# Reading a Flavodoxin-Like Surface, One Mutation at a Time

How does a small protein hold on to a surface that is greasy in the middle and positively charged at the edges? The target is a flavodoxin-like domain-containing protein from Paraburkholderia, and its site combines a helix lined with nonpolar side chains, several arginines, and loops whose backbone is open to hydrogen bonding. A binder has to satisfy all three. Every structure and every binding outcome below comes from computation; nothing was measured in a laboratory.

Target sequence: MQDRPRILVVCFSRSGTTQRLADMLAATLPADCETLYEREGPRWRSGTRGYARSIVDVIAHRRANLRPTMHDPSHYDIVVVGTPVWASCASTPVATWLAAHHRQFRHVAFFCSLGGRGSEKAFEQMHASVGLSPLATCAVTGADLRAGREHALVNEFAHKIRHRLATLETIEWTM

Starting binder: QEPPTLLEAIAFALKSKDVALYEKLMAEYERNGGSDEDMDAEMREEFGDEDEDIDADLDEDPDSPMGKRVRALAASLDQ

The predicted pose of the binder on its target:
């Protein structure tokens, strides 16, 4: 326990909600944080045209055109992936990034922001895409945000992640 | 009765998961100089306020009476 685990939080955020959760989590763990950006720029997903484009991208299983990321996931003990839920799926940028990088992950955890439902199906799809069972998951609904519950949810999630990592390190030492 | 507006047809195409129809109707809307303000109002009516997530029911039936009217509108654009 002398060396802290290296944790990377990766997220996409269209309007800032998921980004705020990612920032809170990265401060609490602590962790490095990577925000995914598209080459088209932020207006690509903004407004009602961006909303419609996002629906189309999910339906048609399209790929995002991502800018290069700054962090190498293979240098981390765990990658914590955050996404808004788009029609019971991960957002297209997150799905694209997971497909490209999942072979570099040692452990994963997932979090999402959503209006009210679809988190379980989104997490199942992310799990299938990366081929690793998440150590913890966290869903923050619109109702949670309105009630101010996101701080407690993020803290509980961070605690679960650190606990599970500590347990895994103990097992590795005894082998 | 009345044919749907182009905006109503666009929203229906999204809800019925018909990407090709959506793209055809959207191209026509842009060709006609359609306003972003009218698009915003229609999308808010059909999908609610814009949010970070997409919690939309995409379950419209392309063979419903509205679906037939939307396809008739789309066909008329080829004339």
């Amino acid at each position: 326990m002398q060396d802290r685990p290296r944790i990377l939080v990766v997220c996409f955020s269209r309007s800032g909600t998921t980004q705020r959760l990612a920032d809170m989590l990265a401060a609490t763990l602590p962790a490095d944080c990577e925000t995914l950006y598209e080459r088209e720029g932020p207006r690509w997903r903004s407004g009602t045209r961006g909303y419609a484009r996002s629906i189309v991208d999910v339906i048609a299983h399209r790929r995002a055109n991502l800018r290069p990321t700054m962090h190498d996931p293979s240098h981390y003990d765990i990658v914590v992936v955050g996404t808004p839920v788009w029609a019971s799926c991960a957002s297209t940028p997150v799905a694209t990034w997971l497909a490209a990088h999942h072979r570099q992950f040692r452990h994963v955890a997932f979090f999402c922001s959503l209006g009210g439902r679809g988190s379980e199906k989104a997490f199942e799809q992310m799990h299938a895409s990366v081929g690793l069972s998440p150590l913890a998951t966290c869903a923050v609904t619109g109702a949670d945000l309105r009630a101010g519950r996101e701080h407690a949810l993020v803290n509980e999630f961070a605690h679960k992640i650190r606990h599970r990592l500590a347990t895994l390190e103990t097992i590795e030492w005894t082998m | 009765q009345e044919p749907p507006t182009l905006l109503e047809a666009i929203a229906f195409a999204l809800k019925s998961k018909d990407v090709a129809l959506y793209e055809k109707l959207m191209a026509e809307y842009e060709r006609n100089g359609g306003s972003d303000e009218d698009m915003d109002a229609e999308m808010r009516e059909e999908f609610g306020d814009e949010d970070e997530d997409i919690d939309a029911d995409l379950d419209e039936d392309p063979d419903s009476p509205m679906g037939k009217r939307v396809r008739a509108l789309a066909a008329s654009l080829d004339q």

On the target, Ala52, Ile55, Val56 and Ile59 form the greasy strip, with Tyr51 beside it. Arg14, Arg49, Arg62 and Arg117 supply positive charge. The 79-residue binder lays three helices along the strip and runs an acidic loop past the target's own loops. Each round mutates the working design, which changes only when a variant is predicted to bind better.

## 1. E23W + E52V + L58F

In the starting binder, Glu23 on helix 2 forms a salt bridge with target Arg62, and loop residue Leu58 rests against target Ile55 and Ile59. Loop residue Glu52 hydrogen-bonds with Ser13, Ser15, Thr18 and nearby backbone. Is it true, as a colleague thinks, that the triple mutant binds more poorly than the working design?

Yes, the colleague is right: the predicted loss is large, and the starting binder remains the working design. The model finds no reliable placement for the variant, so there are no new contacts to read. One likely factor is that valine's side chain cannot replace the hydrogen bonds of Glu52.

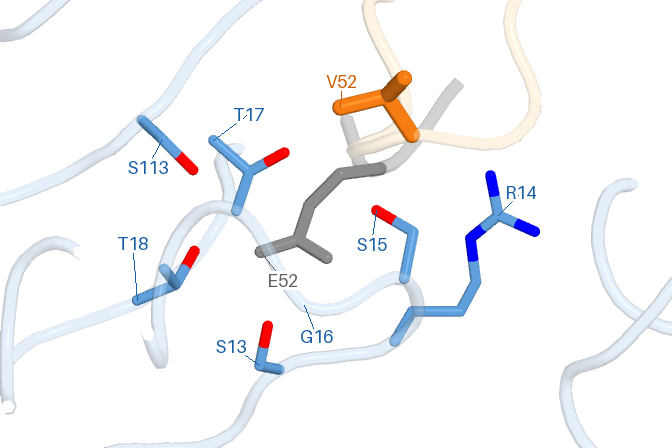
E52V in close-up, with target residues Ser13 to Thr18 and Ser113. Only one of the repeated predictions is pictured each time, with dashes for its possible hydrogen bonds; the discussion ignores those that don't recur across predictions.

## 2. L14R + E30D + E52Y

Binder Leu14, on helix 1, sits against target Ala52. Glu30, on helix 2, pairs with target Arg49, and Glu52 holds the loop network just described. Consider L14R + E30D + E52Y. Does it raise, lower or preserve binding to the target?

It is predicted to lower it, by a wide margin, and the working design stands. Again no dependable pose emerges. L14R probably contributes, since it puts a charge where a nonpolar side chain met Ala52, but the three mutations cannot be separated.

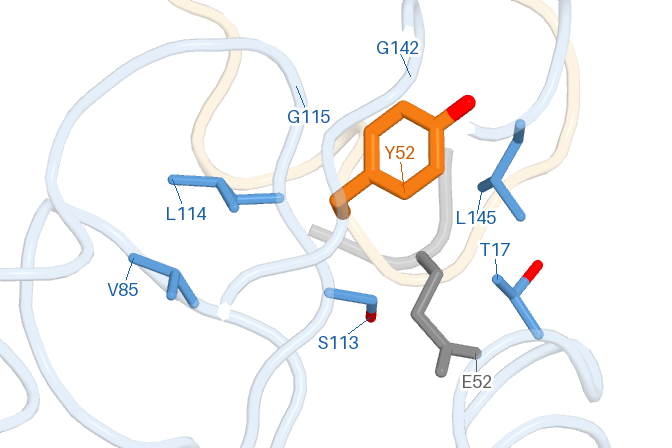
E52Y in close-up, with target residues including Thr17, Val85, Leu114 and Gly115.

## 3. K17I + E30K + I54V

Lys17, in the binder's loop between helices 1 and 2, lies against target Ile59. Glu30 pairs with Arg49. Ile54, in the long loop, nestles among target Tyr51, Ser54, Ile55 and Trp86, and shares backbone hydrogen bonds with Val85 and Ala87. Choose one label for the triple mutant: beneficial, detrimental or neutral.

Detrimental, and strongly so by prediction; the working design is kept. The variant's pose is too uncertain to interpret. The plainest suspect is E30K, which would set a positive lysine opposite the positive Arg49.

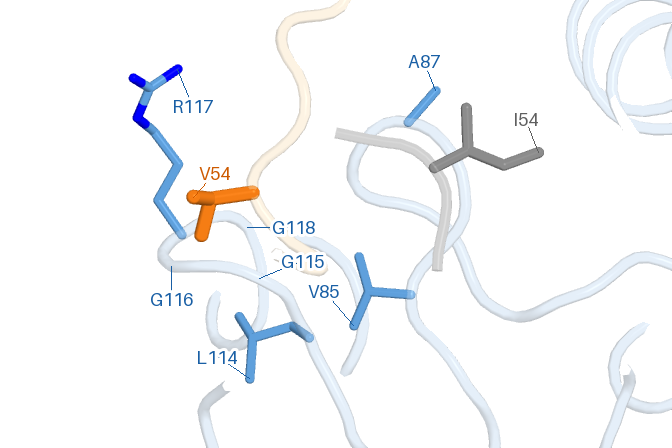
I54V in close-up, the variant laid onto the earlier design's pose, with target residues Val85, Ala87 and Leu114 to Gly118.

## 4. L14M + E52V + D55A

Leu14 and Glu52 are again the binder residues against Ala52 and the Ser13–Thr18 loop. Asp55 makes only slight contact with target Tyr51, Gly116 and Arg117. How does this combination change affinity for the target?

It probably lowers it, with a large predicted drop, so the starting binder carries on. No trustworthy interface is modelled. L14M keeps a nonpolar side chain and Asp55 had little to lose, so E52V, also present in the first round's failure, is a reasonable suspect, though not an isolated one.

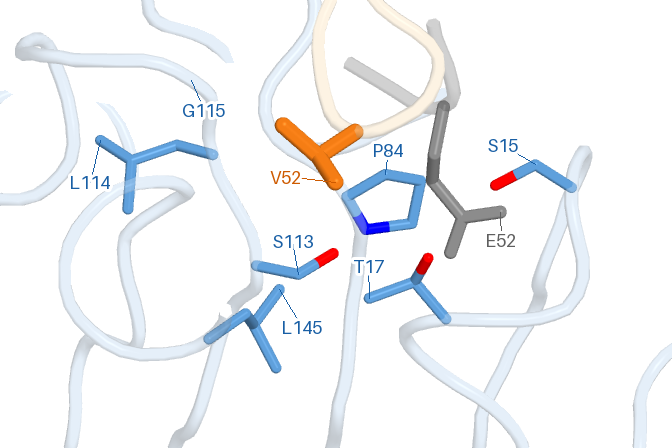
E52V in close-up, with target residues including Ser15, Thr17, Pro84 and Leu114.

## 5. K17Y + M43W + D51Y

Lys17 touches target Ile59, Met43 on helix 3 covers Thr48 and Ala52, and the backbone of Asp51 hydrogen-bonds with Arg14. Is the colleague right to expect this variant to bind more poorly than the working design?

Yes, it is predicted to bind worse, and the working design does not change. Yet Tyr17, Trp43 and Tyr51 of the binder keep all those contacts. Leu14 even gains Ile55, and Met39 gains Thr48, while Glu50 loses its packing against Gly47. These contacts do not explain the result.

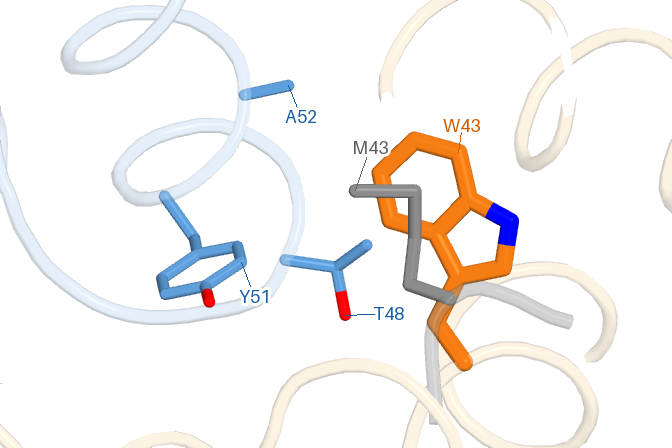
M43W in close-up, with target residues Thr48, Tyr51 and Ala52.

## 6. Y22T + E50R + I54L

Tyr22, on helix 2, covers target Ala52 and Val56. The side chain of Glu50 hydrogen-bonds to the backbone of Gly47, and Ile54 sits in its pocket around Tyr51 and Trp86. Consider the triple mutant. Does it raise, lower or preserve binding?

The prediction is a large decrease, so the mutations are dropped. Leu54 keeps Tyr51, Ile55, Trp86 and the backbone bond to Ala87, but loses Ser54 and the bond to Val85. Arg50 only grazes Arg14 and Tyr51, and Thr22 only grazes Val56. Threonine's smaller side chain probably covers less of the greasy strip than tyrosine did.

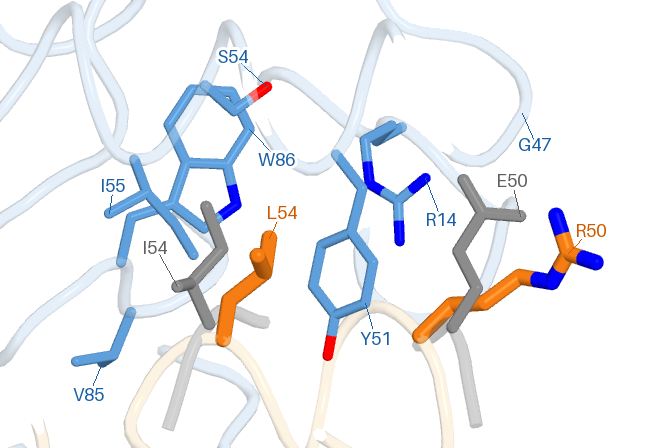
I54L and E50R in close-up, with target residues including Arg14, Gly47, Tyr51 and Trp86.

## 7. I54Q

This mutation tests Ile54 alone, with its packing against Tyr51, Ser54, Ile55 and Trp86 and its backbone bonds to Val85 and Ala87. Choose one label: beneficial, detrimental or neutral.

Detrimental, according to the model, and the working design stays put. Gln54 keeps only a light touch on Tyr51, and both backbone bonds vanish. A polar side chain is likely a poor match for this largely nonpolar pocket.

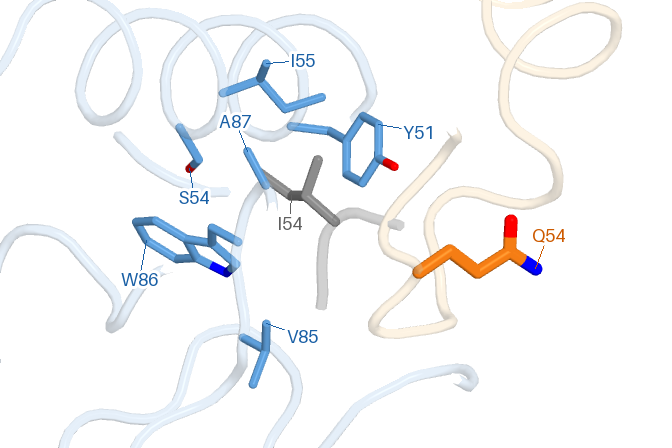
I54Q in close-up, with target residues Tyr51, Ser54, Ile55, Val85, Trp86 and Ala87.

## 8. L14A + K17V + D57R

Leu14 meets Ala52, Lys17 meets Ile59, and loop residue Asp57 forms a salt bridge with target Arg117. How does the combination change affinity?

It probably lowers it, and the predicted loss is large; nothing is carried forward. The model cannot settle on a pose. D57R may matter most, because it replaces an attraction to Arg117 with a repulsion, but L14A also trims a nonpolar contact.

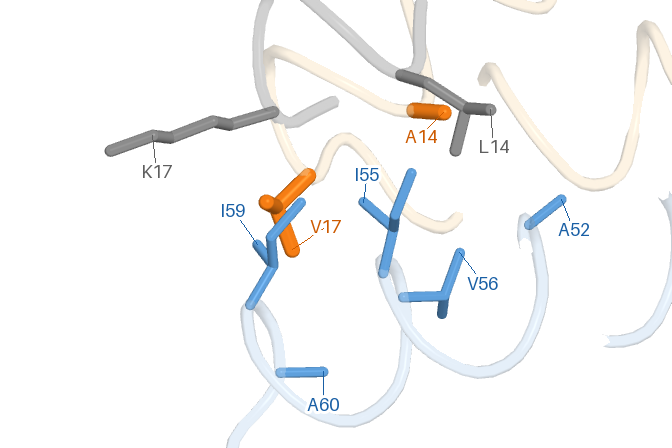
L14A and K17V in close-up, the variant laid onto the earlier design's pose, with target residues Ala52, Ile55, Val56, Ile59 and Ala60.

## 9. E52N

Here Glu52, with its many hydrogen bonds around Ser13 to Thr18, is changed by itself. Is it true, as the colleague suspects, that E52N binds more poorly than the working design?

Yes, predicted binding is worse, and Glu52 is retained. Asn52 has only faint contact with Arg14 and Gly115. Asp55 picks up hydrogen bonds to the backbone of Gly116 and Arg117, apparently without making up the difference. Asparagine is shorter and uncharged, which probably costs it the network.

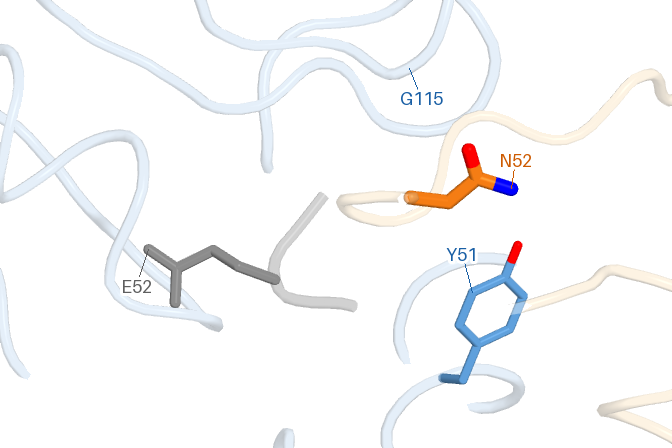
E52N in close-up, the old binder laid onto the new pose, with target residues Tyr51 and Gly115.

## 10. F47Y

Phe47, on helix 3, lies against target Tyr51 and Ile55. Consider F47Y, which adds a hydroxyl to the ring. Does it raise, lower or preserve binding?

It is predicted to raise it, and F47Y joins the working design. Tyr47 still packs against Tyr51, now with Thr48 in place of Ile55. Leu14 reaches Ile55, and Met39 reaches Thr48 and Arg49, but the Asp57–Arg117 salt bridge is lost. With contacts both won and lost, the cause remains unclear; the aromatic ring, at least, is preserved.

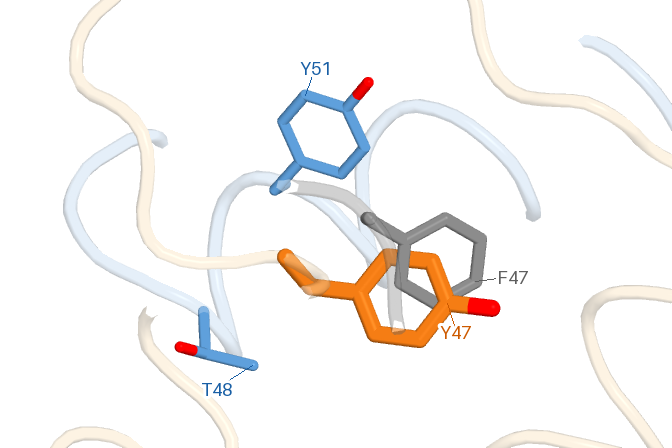
F47Y in close-up, the old binder laid onto the new pose, with target residues Thr48 and Tyr51.

## 11. E30K + R44K + I54M

In the new working design, Glu30 still pairs with Arg49, Arg44 on helix 3 brushes Thr48, and Ile54 keeps its pocket. Choose one label for the triple mutant: beneficial, detrimental or neutral.

Detrimental, with a large predicted loss, so the F47Y design continues. Met54 holds every contact of Ile54 and adds Arg14, while Lys44 loses its slight one. Lys30 is left with marginal contact to Arg49, where like charges probably repel.

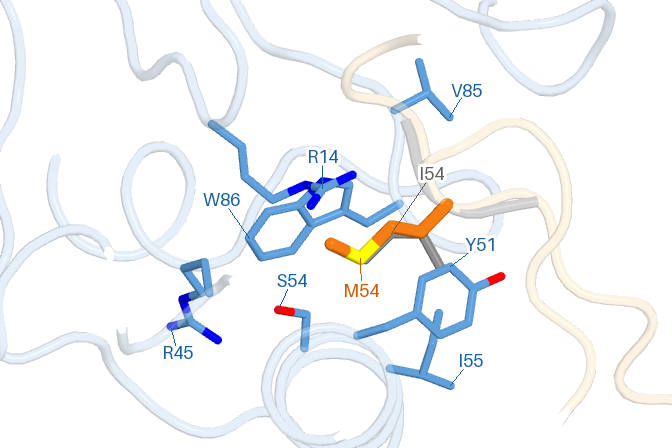
I54M in close-up, with target residues including Arg14, Tyr51, Ile55 and Trp86.

## 12. M26P + D36E + D55V

Met26, on helix 2, packs against target Arg49, and Asp36 on helix 3 forms a salt bridge with the same arginine. Asp55 has minor contact with Tyr51. How does the combination change affinity?

It probably lowers it, and the working design is unchanged. Val55 gains a backbone hydrogen bond to Tyr51, but Pro26 and Glu36 hardly meet Arg49, and Glu23 loses its salt bridge with Arg62. Proline tends to disturb helices, so M26P may be part of the trouble.

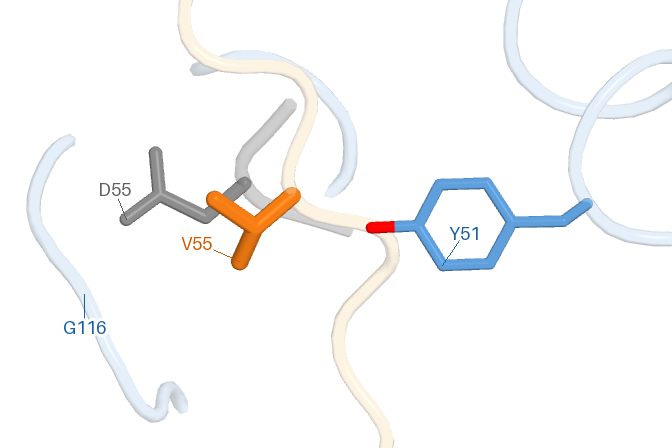
D55V in close-up, with target residues Tyr51 and Gly116.

## 13. L14Y + D40R + D53N

Leu14 now touches Ala52 and Ile55. Asp40, on helix 3, hydrogen-bonds with Thr48 and its backbone. Loop residue Asp53 packs against Leu114 and hydrogen-bonds to the backbone of Gly115. Does the colleague's expectation of poorer binding hold here?

It does: predicted binding falls sharply, and all three mutations are set aside. No stable picture of the interface results, so the contacts cannot say which change is to blame. D40R, which swaps a small acid for a long, positive side chain, is one candidate.

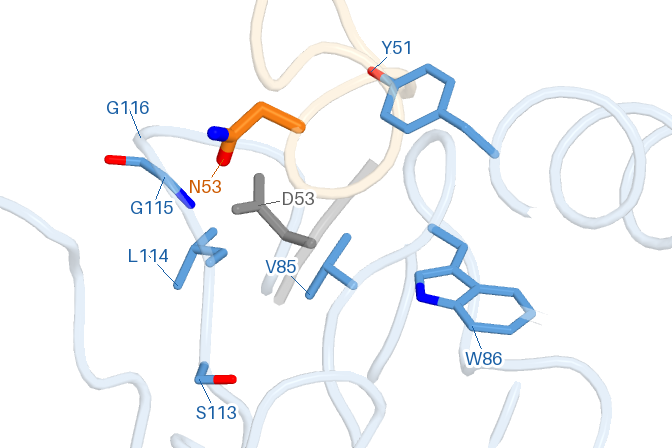
D53N in close-up, the variant laid onto the earlier design's pose, with target residues including Trp86, Leu114 and Gly115.

## 14. D55N

Asp55 does little more than brush target Tyr51. Consider D55N alone. Does it raise, lower or preserve binding?

Binding is predicted to be about the same, and the working design keeps Asp55. Asn55 gains a backbone hydrogen bond to Tyr51. Since that bond comes from the backbone, the new side chain may simply have little to do in this pose.

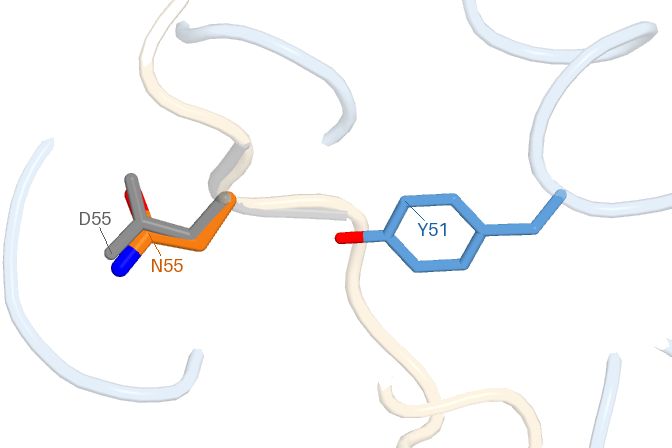
D55N in close-up, with target residue Tyr51.

## 15. M39F + I54P + D55N

Met39 rests on target Thr48 and Arg49, Ile54 fills its pocket with two backbone bonds, and Asp55 remains almost idle. Choose one label for the combination: beneficial, detrimental or neutral.

Beneficial, by prediction, and all three mutations enter the working design. Phe39 keeps Thr48 and Arg49. Pro54 keeps Tyr51, Ile55, Trp86 and the backbone bond to Ala87. Asn55 now packs against Val85, and its side chain hydrogen-bonds to the backbone of Ala87, Ser88 and Arg117. As D55N alone was roughly neutral, the gain probably depends on its partners, whether singly or together.

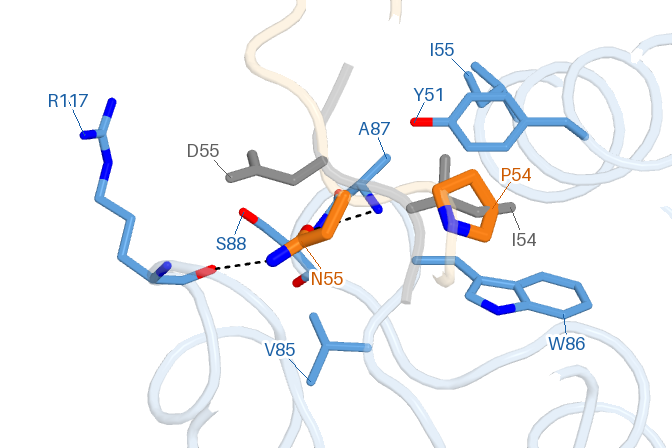
I54P and D55N in close-up, with target residues including Tyr51, Trp86, Ala87, Ser88 and Arg117.

## 16. D40S + Y47F + D53E

Asp40 hydrogen-bonds with Thr48, Tyr47 packs against Tyr51 and Ile55, and Asp53 now hydrogen-bonds with target Ser15 and Trp86. How does the triple mutant change affinity?

It probably raises it, and the three mutations are adopted. Ser40 keeps the contacts of Asp40. Phe47 keeps its packing and adds a backbone hydrogen bond to Tyr51. Glu53 keeps both hydrogen bonds and adds one to the backbone of Ser15, perhaps helped by its longer acidic side chain. The share of each mutation is unknown.

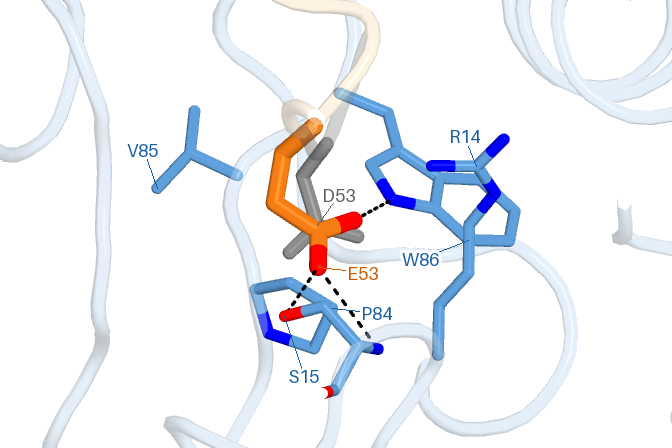
D53E in close-up, with target residues Arg14, Ser15, Pro84, Val85 and Trp86.

## 17. P54Q

Pro54 packs against target Arg14, Tyr51, Ile55 and Trp86, and its backbone bonds to Ala87. Is the colleague right that P54Q binds more poorly than the working design?

Yes, and the predicted loss is large, so Pro54 stays. Gln54 keeps Tyr51 and Trp86 but loses Arg14, Ile55 and the backbone bond. Asn55 also gives up its hydrogen bonds to the backbone of Ala87 and Ser88. As with I54Q, a polar side chain seems ill suited to this pocket.

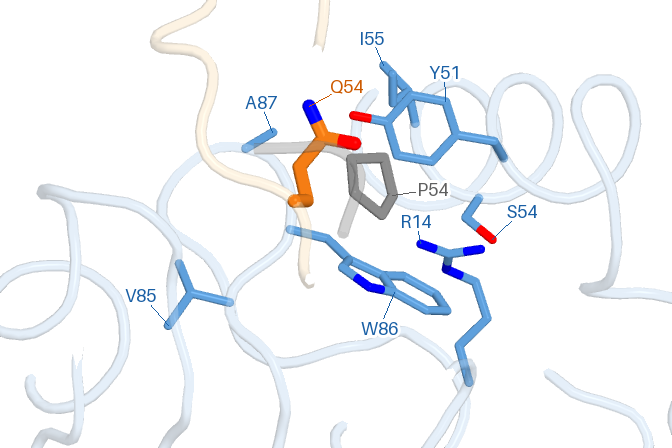
P54Q in close-up, with target residues including Arg14, Tyr51, Ile55, Trp86 and Ala87.

## What this target wants from a binder

The best design is the one adopted in round 16, predicted to bind far better than the start. It differs from the starting binder by M39F + D40S + D53E + I54P + D55N; position 47 is phenylalanine once more.

Final binder: QEPPTLLEAIAFALKSKDVALYEKLMAEYERNGGSDEDFSAEMREEFGDEDEEPNADLDEDPDSPMGKRVRALAASLDQ

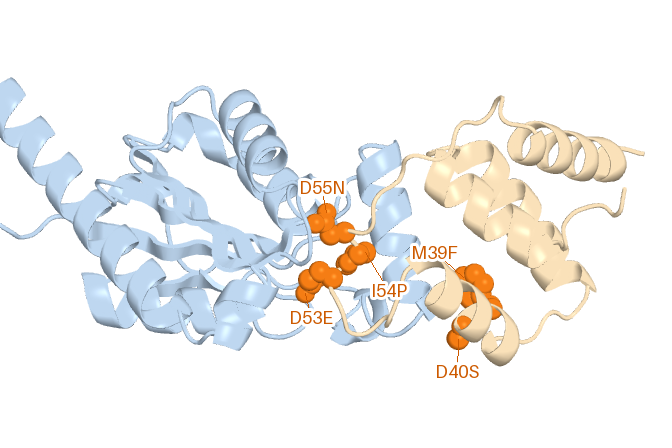
The whole final complex, target pale blue and binder pale orange, with the side chains that differ from the start as orange spheres.

The predictions favor a nonpolar residue at binder position 54, against target Tyr51, Ile55 and Trp86. Glutamine there fails alone in two different backgrounds. Proline arrives in a successful combination, so its own contribution is not isolated.

They also favor keeping Glu52: asparagine alone weakens predicted binding, and every combination that replaces this residue fails. Near the same loops, Glu53 and Asn55 offer hydrogen bonds to the target, but Asn55 shows no benefit by itself.

Along the greasy strip, the final design places Leu14, Val19, Tyr22, Met43, Phe47 and Leu58. An aromatic residue suits position 47, and either phenylalanine or tyrosine can serve. Replacing Leu14 never helps, though it is never tested alone.

Around the rim, acids suit the arginines: Glu23 faces Arg62, while Glu30 and Asp36 face Arg49. Lysine at position 30 appears only in variants with large predicted losses, so positive charge there is best avoided, with the caution that other mutations came with it.